# Minibinder substitutions against transcription factor E

This site on transcription factor E from Methanococcus maripaludis poses a problem of mixed chemistry. Its helices present hydrophobic and aromatic side chains among acids and glutamines, so a binder has to cover nonpolar surface while accommodating the polar groups beside it.

Target sequence: MLENPLIQQVLFEIMDEDVVGFDVLSVLINTNEVTDDEISRQLDVKLNNIRRILYKLYEARLVDYNREKDEETNWYTYTWKPSLEKVPALVAKKMKNVLKDLKEQLELEETNMFFFCSDCEIKFTFEDAMDSGFRCPQCGGMMYEYDNKKDISILKEQINYLEDEFNKNPLFSAY

Starting design: GIPDYTRRLFRAQRRIADKYSGALVVEIAEREPLNSEEVRELLAAQARAKREGLSIADALEEALEEILRRR

Predicted starting complex, target first:
């Protein structure tokens, strides 16, 4: 599961792009029930950092906790466990959104004229270039009409590739 | 070295928008292919570039070059 790049991307975003979160999830999966202290010791990562990641995963409903009172000390112990049944649906939603955004960009590329600043290597729509007097907002250099056929070709290839990979992946066969 | 198709992806990404950088990581990871640790390296490079206001495509290309150099 964690070896799939789409799953890694979605989980990474949920954990606010903290790579330590992958190690936290691995410990949770391997132990199925573990304290935050045990995760901190196993990974040699500060406890506050482990707790922050666990709370983000909890907010996303990817972990659960159980609270037990030690009858001898009257202290509470929190143990955490993975709850990953929603991951395939989250990844499928992410992929559909990425594909939608790529298709919207393709439509923009196919229905607009573009201008290009060769010095900065930045592309602008005709409307944006006109608003700047056909001068690059970054460097002030002149902008010239840009042939975006190669950009369109790459977008089409990306969309086809991702659609094929989404359809081939058994994790997403229900979606 | 980086394959020609992947160099074209980086060039196009620089011209289009950084909002598709996640799709770029996934496509590279599947095409090379990359293992889980290598994917983490690309994701970390992407995150660092976002925080520092740097080009995501440049950061990913640099990270991929380093990954391939180690092989």
């Amino acid at each position: 599961m964690l070896e799939n790049p789409l799953i890694q991307q979605v989980l990474f975003e949920i954990m606010d792009e903290d790579v330590v979160g992958f190690d936290v999830l691995s410990v949770l999966i391997n132990t199925n029930e573990v304290t935050d202290d045990e995760i901190s010791r196993q990974l040699d990562v500060k406890l506050n950092n482990i707790r922050r990641i666990l709370y983000k995963l909890y907010e996303a409903r990817l972990v659960d906790y159980n609270r037990e009172k030690d009858e001898e000390t009257n202290w509470y112990t929190y143990t955490w466990k993975p709850s990953l049944e929603k991951v395939p649906a989250l990844v499928a939603k992410k992929m559909k959104n990425v594909l939608k955004d790529l298709k919207e960009q393709l439509e923009l590329e196919e229905t607009n004229m573009f201008f290009f600043c060769s010095d900065c290597e930045i592309k602008f729509t005709f409307e944006d270039a006109m608003d700047s007097g056909f001068r690059c907002p970054q460097c002030g250099g002149m902008m010239y009409e840009y042939d975006n056929k190669k950009d369109i070709s790459i977008l089409k290839e990306q969309i086809n590739y991702l659609e094929d990979e989404f359809n081939k992946n058994p994790l997403f066969s229900a979606y | 070295g980086i394959p020609d198709y992947t160099r074209r992806l980086f060039r196009a990404q620089r011209r289009i928008a950084d909002k598709y950088s996640g799709a770029l990581v996934v496509e590279i990871a599947e095409r090379e292919p990359l293992n889980s640790e290598e994917v983490r390296e690309l994701l970390a490079a992407q995150a660092r570039a976002k925080r520092e206001g740097l080009s995501i495509a440049d950061a990913l290309e640099e990270a991929l070059e380093e990954i391939l150099r180690r092989r």

The 71-residue minibinder met the target mainly through its first three helices. All structures and binding effects described here were inferred by computation, and none was measured. Each variant was made from, and compared with, the best design so far.

## L9R

Binder Leu9, in helix 1, packed against the target's Ile154. For the L9R variant, predicted binding was weaker than the starting design's. Arg9 formed a salt bridge with target Asp128, but the Ile154 contact went, as did a hydrogen bond from the binder's Ser36 backbone to target Gln8. An exposed ion pair probably could not replace the hydrophobic packing.

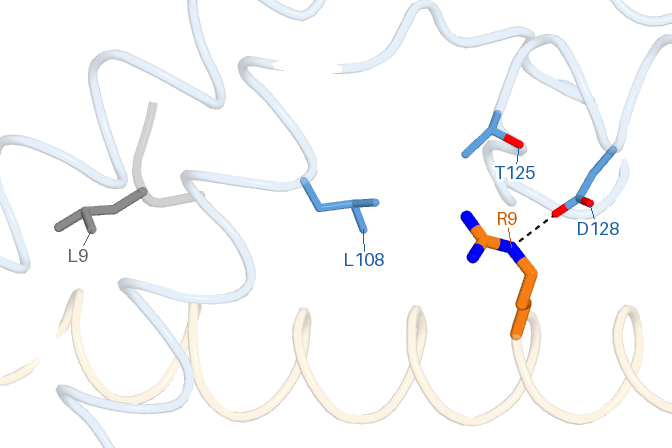
L9R near target Leu108, Thr125 and Asp128, with the old binder laid onto the new pose; close-ups show old side chains in gray, new ones in orange and target residues in blue. The close-ups each come from a single predicted structure, whose polar contacts are dashed; the discussion ignores those that don't recur across predictions.

## A47H

Binder Ala47, in helix 3, lay against the target's Phe12 and Glu17. The modelled interface after A47H was far less stable. No reliable pose emerged, perhaps because an imidazole ring needed more room than the methyl group it replaced.

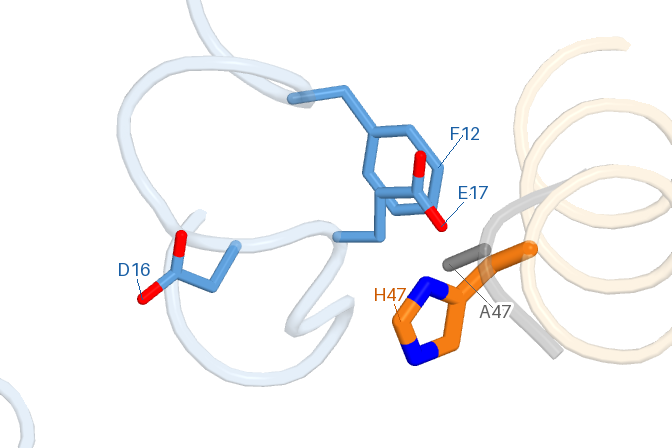
A47H beside target Phe12, Asp16 and Glu17.

## R40E

Binder Arg40, in helix 3, rested on the target's Phe22. Introducing R40E lowered predicted binding sharply and left the pose uncertain. Glutamate is shorter and oppositely charged, so it may have lost the aromatic contact while being repelled by nearby target Asp23.

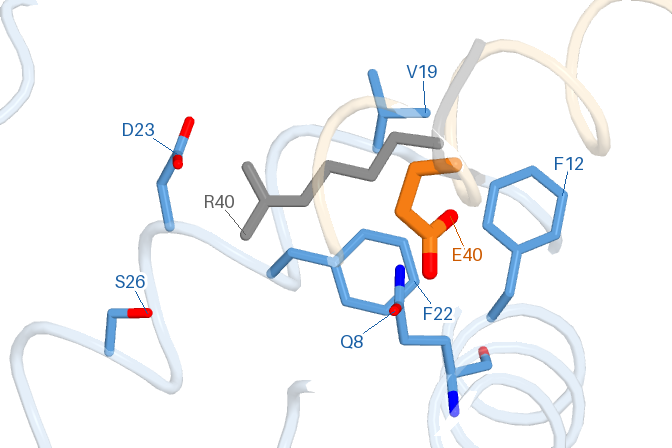
R40E laid onto the earlier design's pose, near target Gln8, Phe22 and Asp23.

## Y5R + A29G

Binder Tyr5, in helix 1, touched the target's Glu157, and Ala29, in helix 2, touched its Pro5. What Y5R + A29G did was greatly reduce expected binding. The complex could not be placed with confidence. Losing the aromatic ring or putting flexible glycine into a helix could each have been responsible.

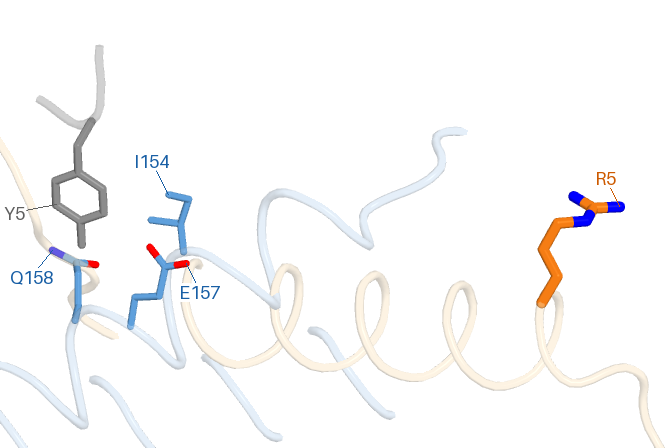
Y5R laid onto the earlier design's pose, near target Ile154, Glu157 and Gln158.

## R31K + R40K

Binder Arg31, in helix 2, packed against target Tyr161, and Arg40 against target Phe22. For the R31K + R40K variant, we expected binding far weaker than the starting design's. No dependable pose was found although both charges were preserved. Arginine's flat guanidinium group may suit these aromatic neighbours better than lysine's amine, at one position or both.

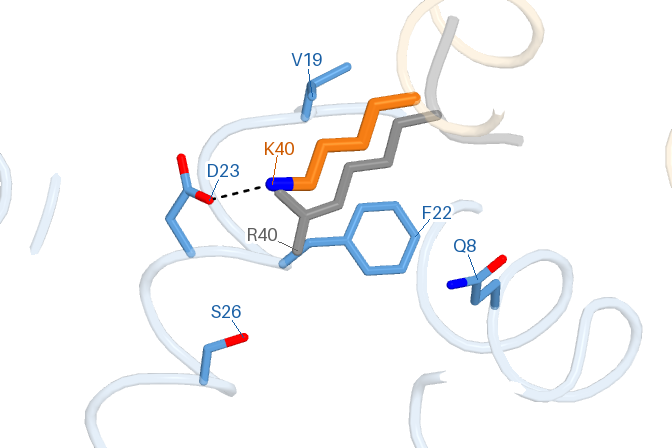
R40K near target Gln8, Phe22 and Asp23.

## A44V

Binder Ala44, in helix 3, only grazed the target's Phe12 and Val19. The modelled interface after A44V was more stable, and this variant became the best design so far.

Val44 still only grazed the same residues. Elsewhere, binder Tyr5 gained packing on target Ile154, while binder Ser36 lost its backbone hydrogen bond to target Gln8. A little more nonpolar bulk may have suited this hydrophobic edge, but the contacts did not clearly explain the gain.

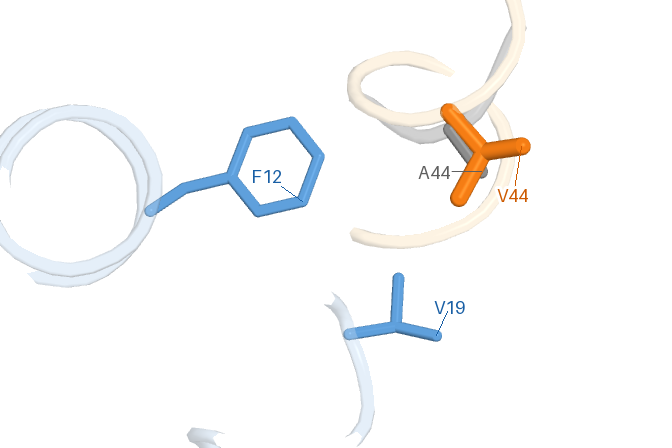
A44V beside target Phe12 and Val19.

## K19R

Binder Lys19, in the loop after helix 1, had no lasting contact with the target. Introducing K19R left predicted binding essentially intact, and the substitution was not kept. Arg19 merely brushed target Gln105, so exchanging one cation for another at this peripheral position probably mattered little.

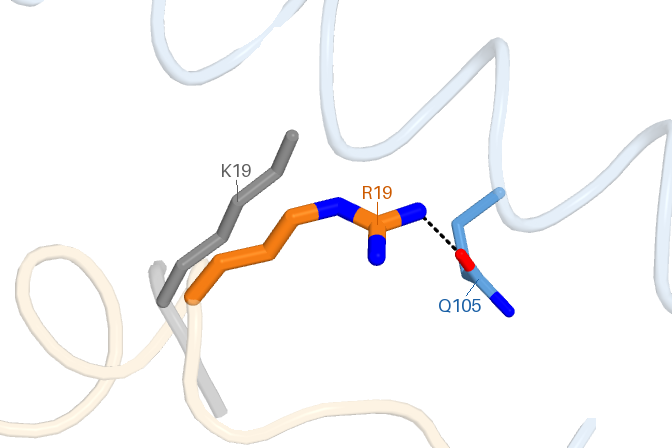
K19R near target Gln105.

## R15E + I16T

In binder helix 1, Arg15 hydrogen-bonded to target Tyr146 and packed against it and Asp151. Ile16 touched the target's Gln105, Asp151 and Leu155. R15E + I16T left computed binding about as it was, and the pair was not carried forward.

Glu15 only skimmed target Ile122 and Lys123, Thr16 kept just Gln105, and binder Tyr5 lost a hydrogen bond to target Glu157. New packing from helix 2 may have compensated, with binder Ala23 meeting target Leu102 and binder Glu27 meeting target Gln158.

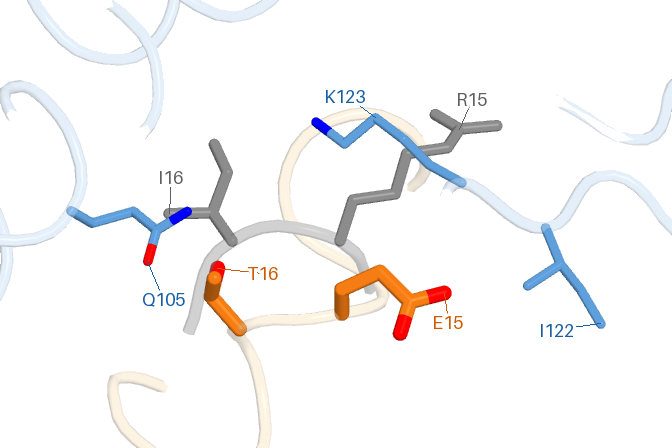
R15E + I16T near target Gln105, Ile122 and Lys123, with the old binder laid onto the new pose.

## R15E

This variant changed only binder Arg15, the partner of target Tyr146 and Asp151. For R15E alone, we expected weaker binding than that of the best design so far.

Glu15 made only glancing contact with target Gln105 and Lys123, and binder Ile16 lost target Leu155. Binder Glu27 gained a hydrogen bond to target Gln158 and binder Leu43 reached target Phe22, apparently without making up the loss. An acid probably suited the area around Asp151 poorly, and comparison with the previous variant suggested that I16T had offset that cost.

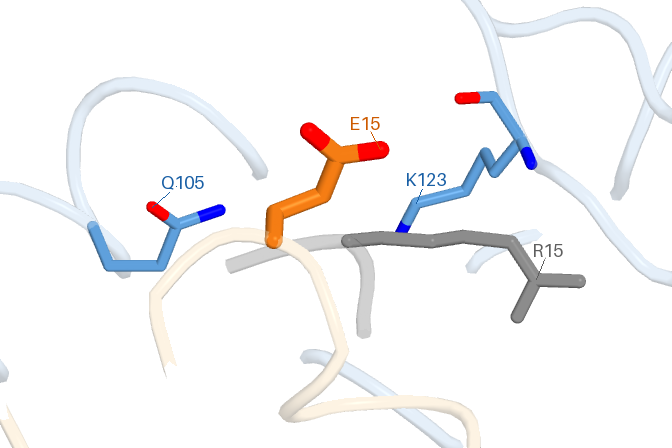
R15E near target Gln105 and Lys123, with the old binder laid onto the new pose.

## I16H + A29V

Binder Ile16 lay against target Gln105, Asp151 and Leu155, and binder Ala29 against target Pro5. The predicted interface after I16H + A29V was less stable.

His16 retained only Gln105, while Val29 stayed on Pro5. Helix 2 gained packing on target Leu162 and Gln158, but binder Arg15 lost packing on target Tyr146 and binder Val39 on Pro5. Either new side chain may have shifted the fit.

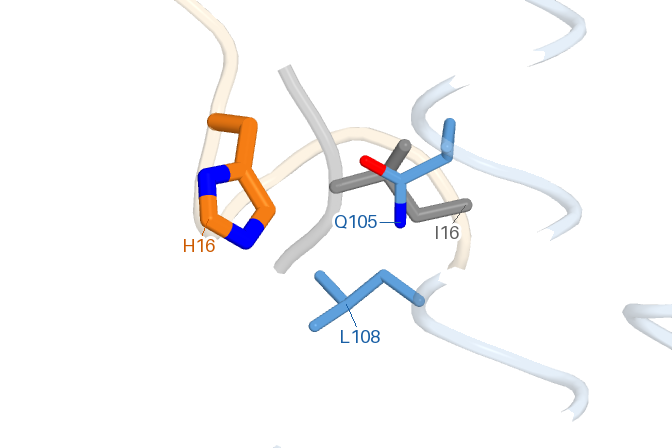
I16H near target Gln105 and Leu108, with the old binder laid onto the new pose.

## L43W + A47L

In binder helix 3, Leu43 sat against the target's Gln8, Gln9 and Phe12, with Ala47 against Phe12 and Glu17. Introducing L43W + A47L lowered expected binding drastically, leaving no trustworthy pose. Enlarging side chains on successive helical turns probably crowded the surface around Phe12.

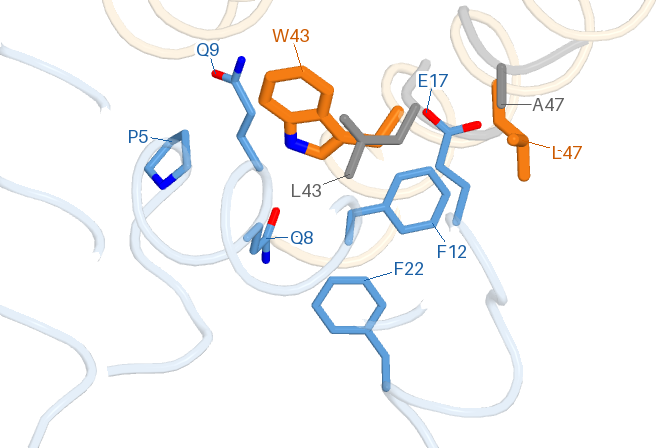
L43W + A47L near target Gln8, Gln9, Phe12 and Glu17.

## Q46E

Binder Gln46, in helix 3, lightly touched the target's Gln9. What Q46E did was reduce predicted binding. Glu46 held no persistent contact, and binder Tyr5 lost its hydrogen bond to target Glu157, although binder Val44 settled onto target Phe12. Added negative charge may have been unwelcome against this acidic target, but the local contacts offered little explanation.

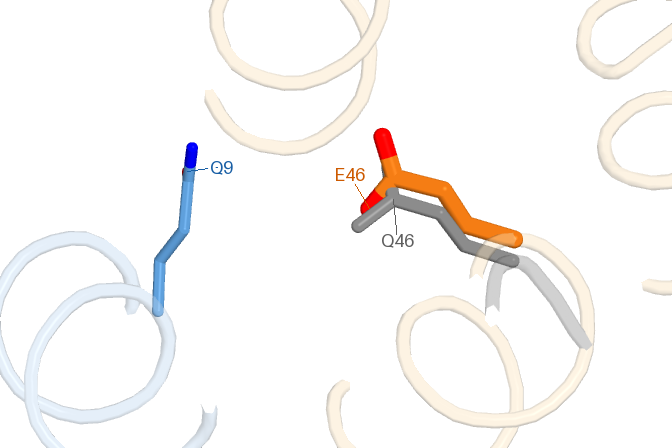
Q46E near target Gln9.

## E30A + L43F

Binder Glu30, in helix 2, sat close to the like charge of target Glu165, while binder Leu43 touched target Gln8, Gln9 and Phe12. For the E30A + L43F variant, we expected weaker binding than that of the best design so far.

Ala30 removed the charge conflict and packed on target Tyr161, and Phe43 kept leucine's partners. Further contacts formed with target Gln158 and Tyr161, but binder Val39 lost target Pro5 and Gln8. The larger ring may have displaced helix 3, though neither substitution was tested alone.

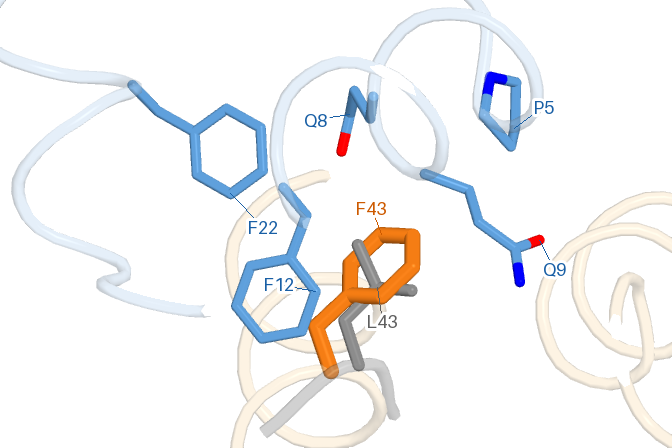
L43F among target Pro5, Gln8, Gln9, Phe12 and Phe22.

## A47N

Binder Ala47 had its methyl group against target Phe12 and Glu17. The modelled interface after A47N was much less stable, with no well-defined pose. Asparagine, like histidine, is larger and more polar than alanine, which again suggested a tight, partly nonpolar space.

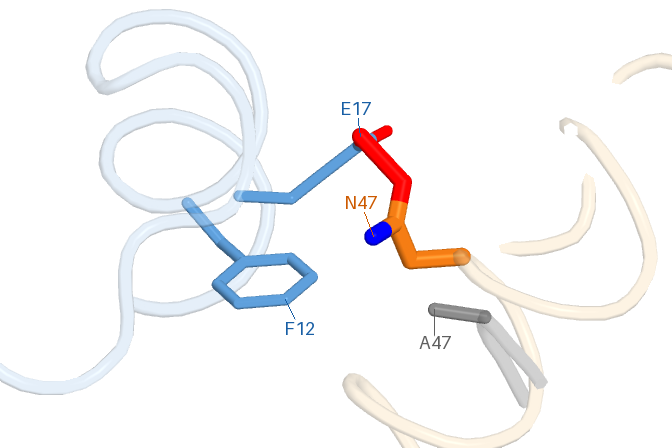
A47N beside target Phe12 and Glu17.

## L43S + A47H

Binder Leu43 and Ala47 together covered target Phe12, with Gln8, Gln9 and Glu17 alongside. Introducing L43S + A47H lowered predicted binding severely, and the pose was again unresolved. A47H had done this by itself, so serine's effect could not be separated, but shrinking position 43 did not rescue histidine.

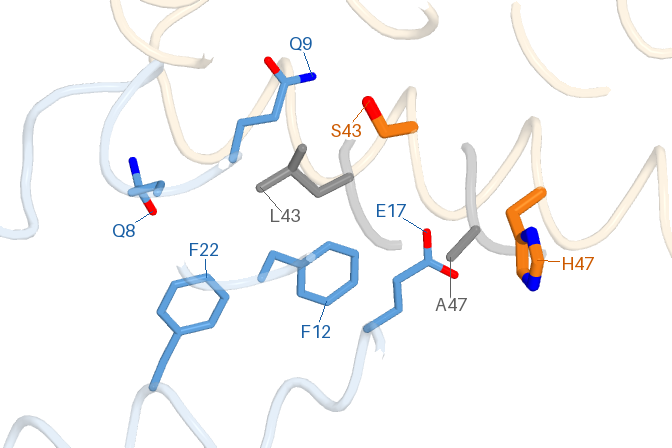
L43S + A47H laid onto the earlier design's pose, near target Gln9, Phe12 and Glu17.

## L24F + R31E

In binder helix 2, Leu24 brushed target Gln158, and Arg31 now only brushed target Glu157. L24F + R31E reduced computed binding. Phe24 packed against Gln158, Glu31 grazed target Tyr161, and binder Tyr5 lost target Ile154. Placing an acid near Glu157 may have cost more than the ring gained, although the effects were not isolated.

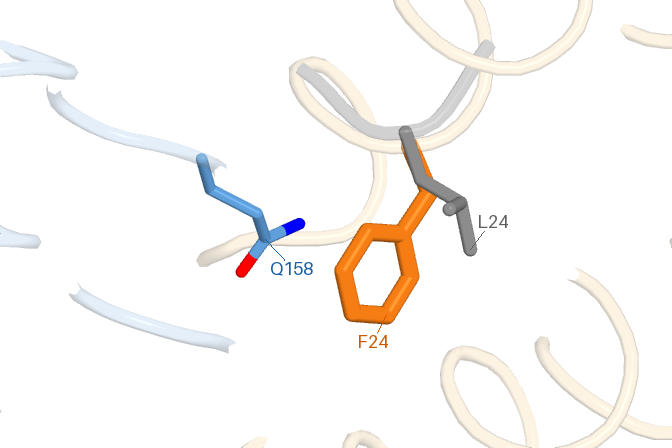
L24F beside target Gln158.

## E30W + Q46I

Binder Glu30 faced the like-charged target Glu165, and binder Gln46 made light contact with target Gln9. For the E30W + Q46I variant, we expected binding far stronger than that of the best design so far, which it replaced.

Trp30 packed against the target's Pro5, Leu6, Met95, Tyr161, Leu162 and Glu165, whereas Ile46 had no sustained contact. In helix 1, binder Arg8 gained packing on target Ile154 and a salt bridge to Glu157, and binder Arg14 hydrogen-bonded to the target's Cys120 backbone. Binder Tyr5 lost its hydrogen bond, and Ala12 and Ile16 lost some packing.

The indole probably filled a largely hydrophobic pocket while removing the charge repulsion. That made E30W the likelier contributor, but no variant separated it from Q46I.

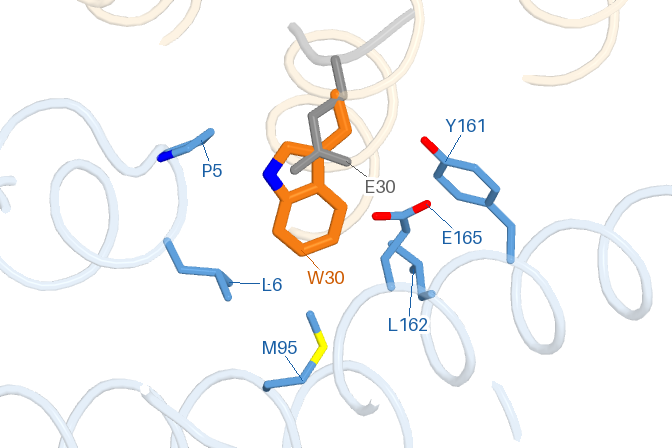
E30W among target Pro5, Leu6, Met95, Tyr161, Leu162 and Glu165.

## The design with E30W + A44V + Q46I

The best design overall carried these three substitutions. It had a confidently modelled interface and was predicted to bind far better than the starting design.

Final sequence: GIPDYTRRLFRAQRRIADKYSGALVVEIAWREPLNSEEVRELLVAIARAKREGLSIADALEEALEEILRRR

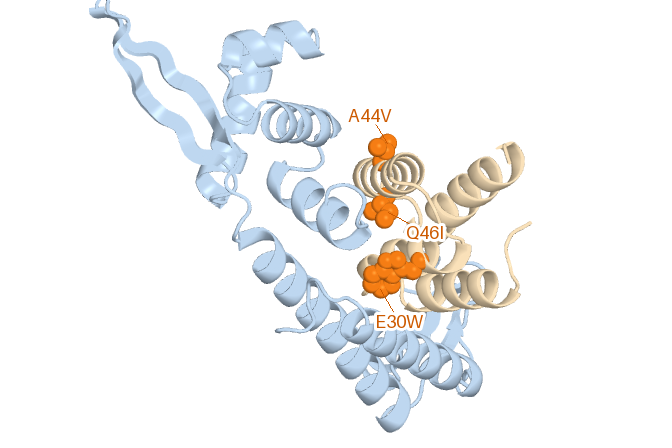
The whole final complex, with the target in pale blue, the binder in pale orange and side chains that differ from the start as orange spheres.

## What the predictions favored

In binder helix 2, the predictions favored a large aromatic at position 30, tested together with Ile46, reaching the target pocket lined by Leu6, Met95, Tyr161 and Leu162. Binder Val26 and Ala29 covered target Leu6 and Pro5 beside it.

In helix 3, they favored close-fitting nonpolar residues around target Phe12: leucine at 43, valine at 44 and alanine at 47. Arginine was preferred at 40, where it finally touched target Phe22, hydrogen-bonded to Gln8 and paired with Asp23.

In helix 1, they favored Tyr5 and Leu9 over target Ile154, with binder Arg8, Arg14 and Arg15 pairing with target Glu157, Glu121 and Asp151, respectively.

The predictions argued against anything larger than alanine at binder position 47, a charge in place of Leu9, and lone substitutions to glutamate at 15, 40 or 46. Ring side chains at 43 and replacements for Arg31 also fared poorly, though only in paired substitutions.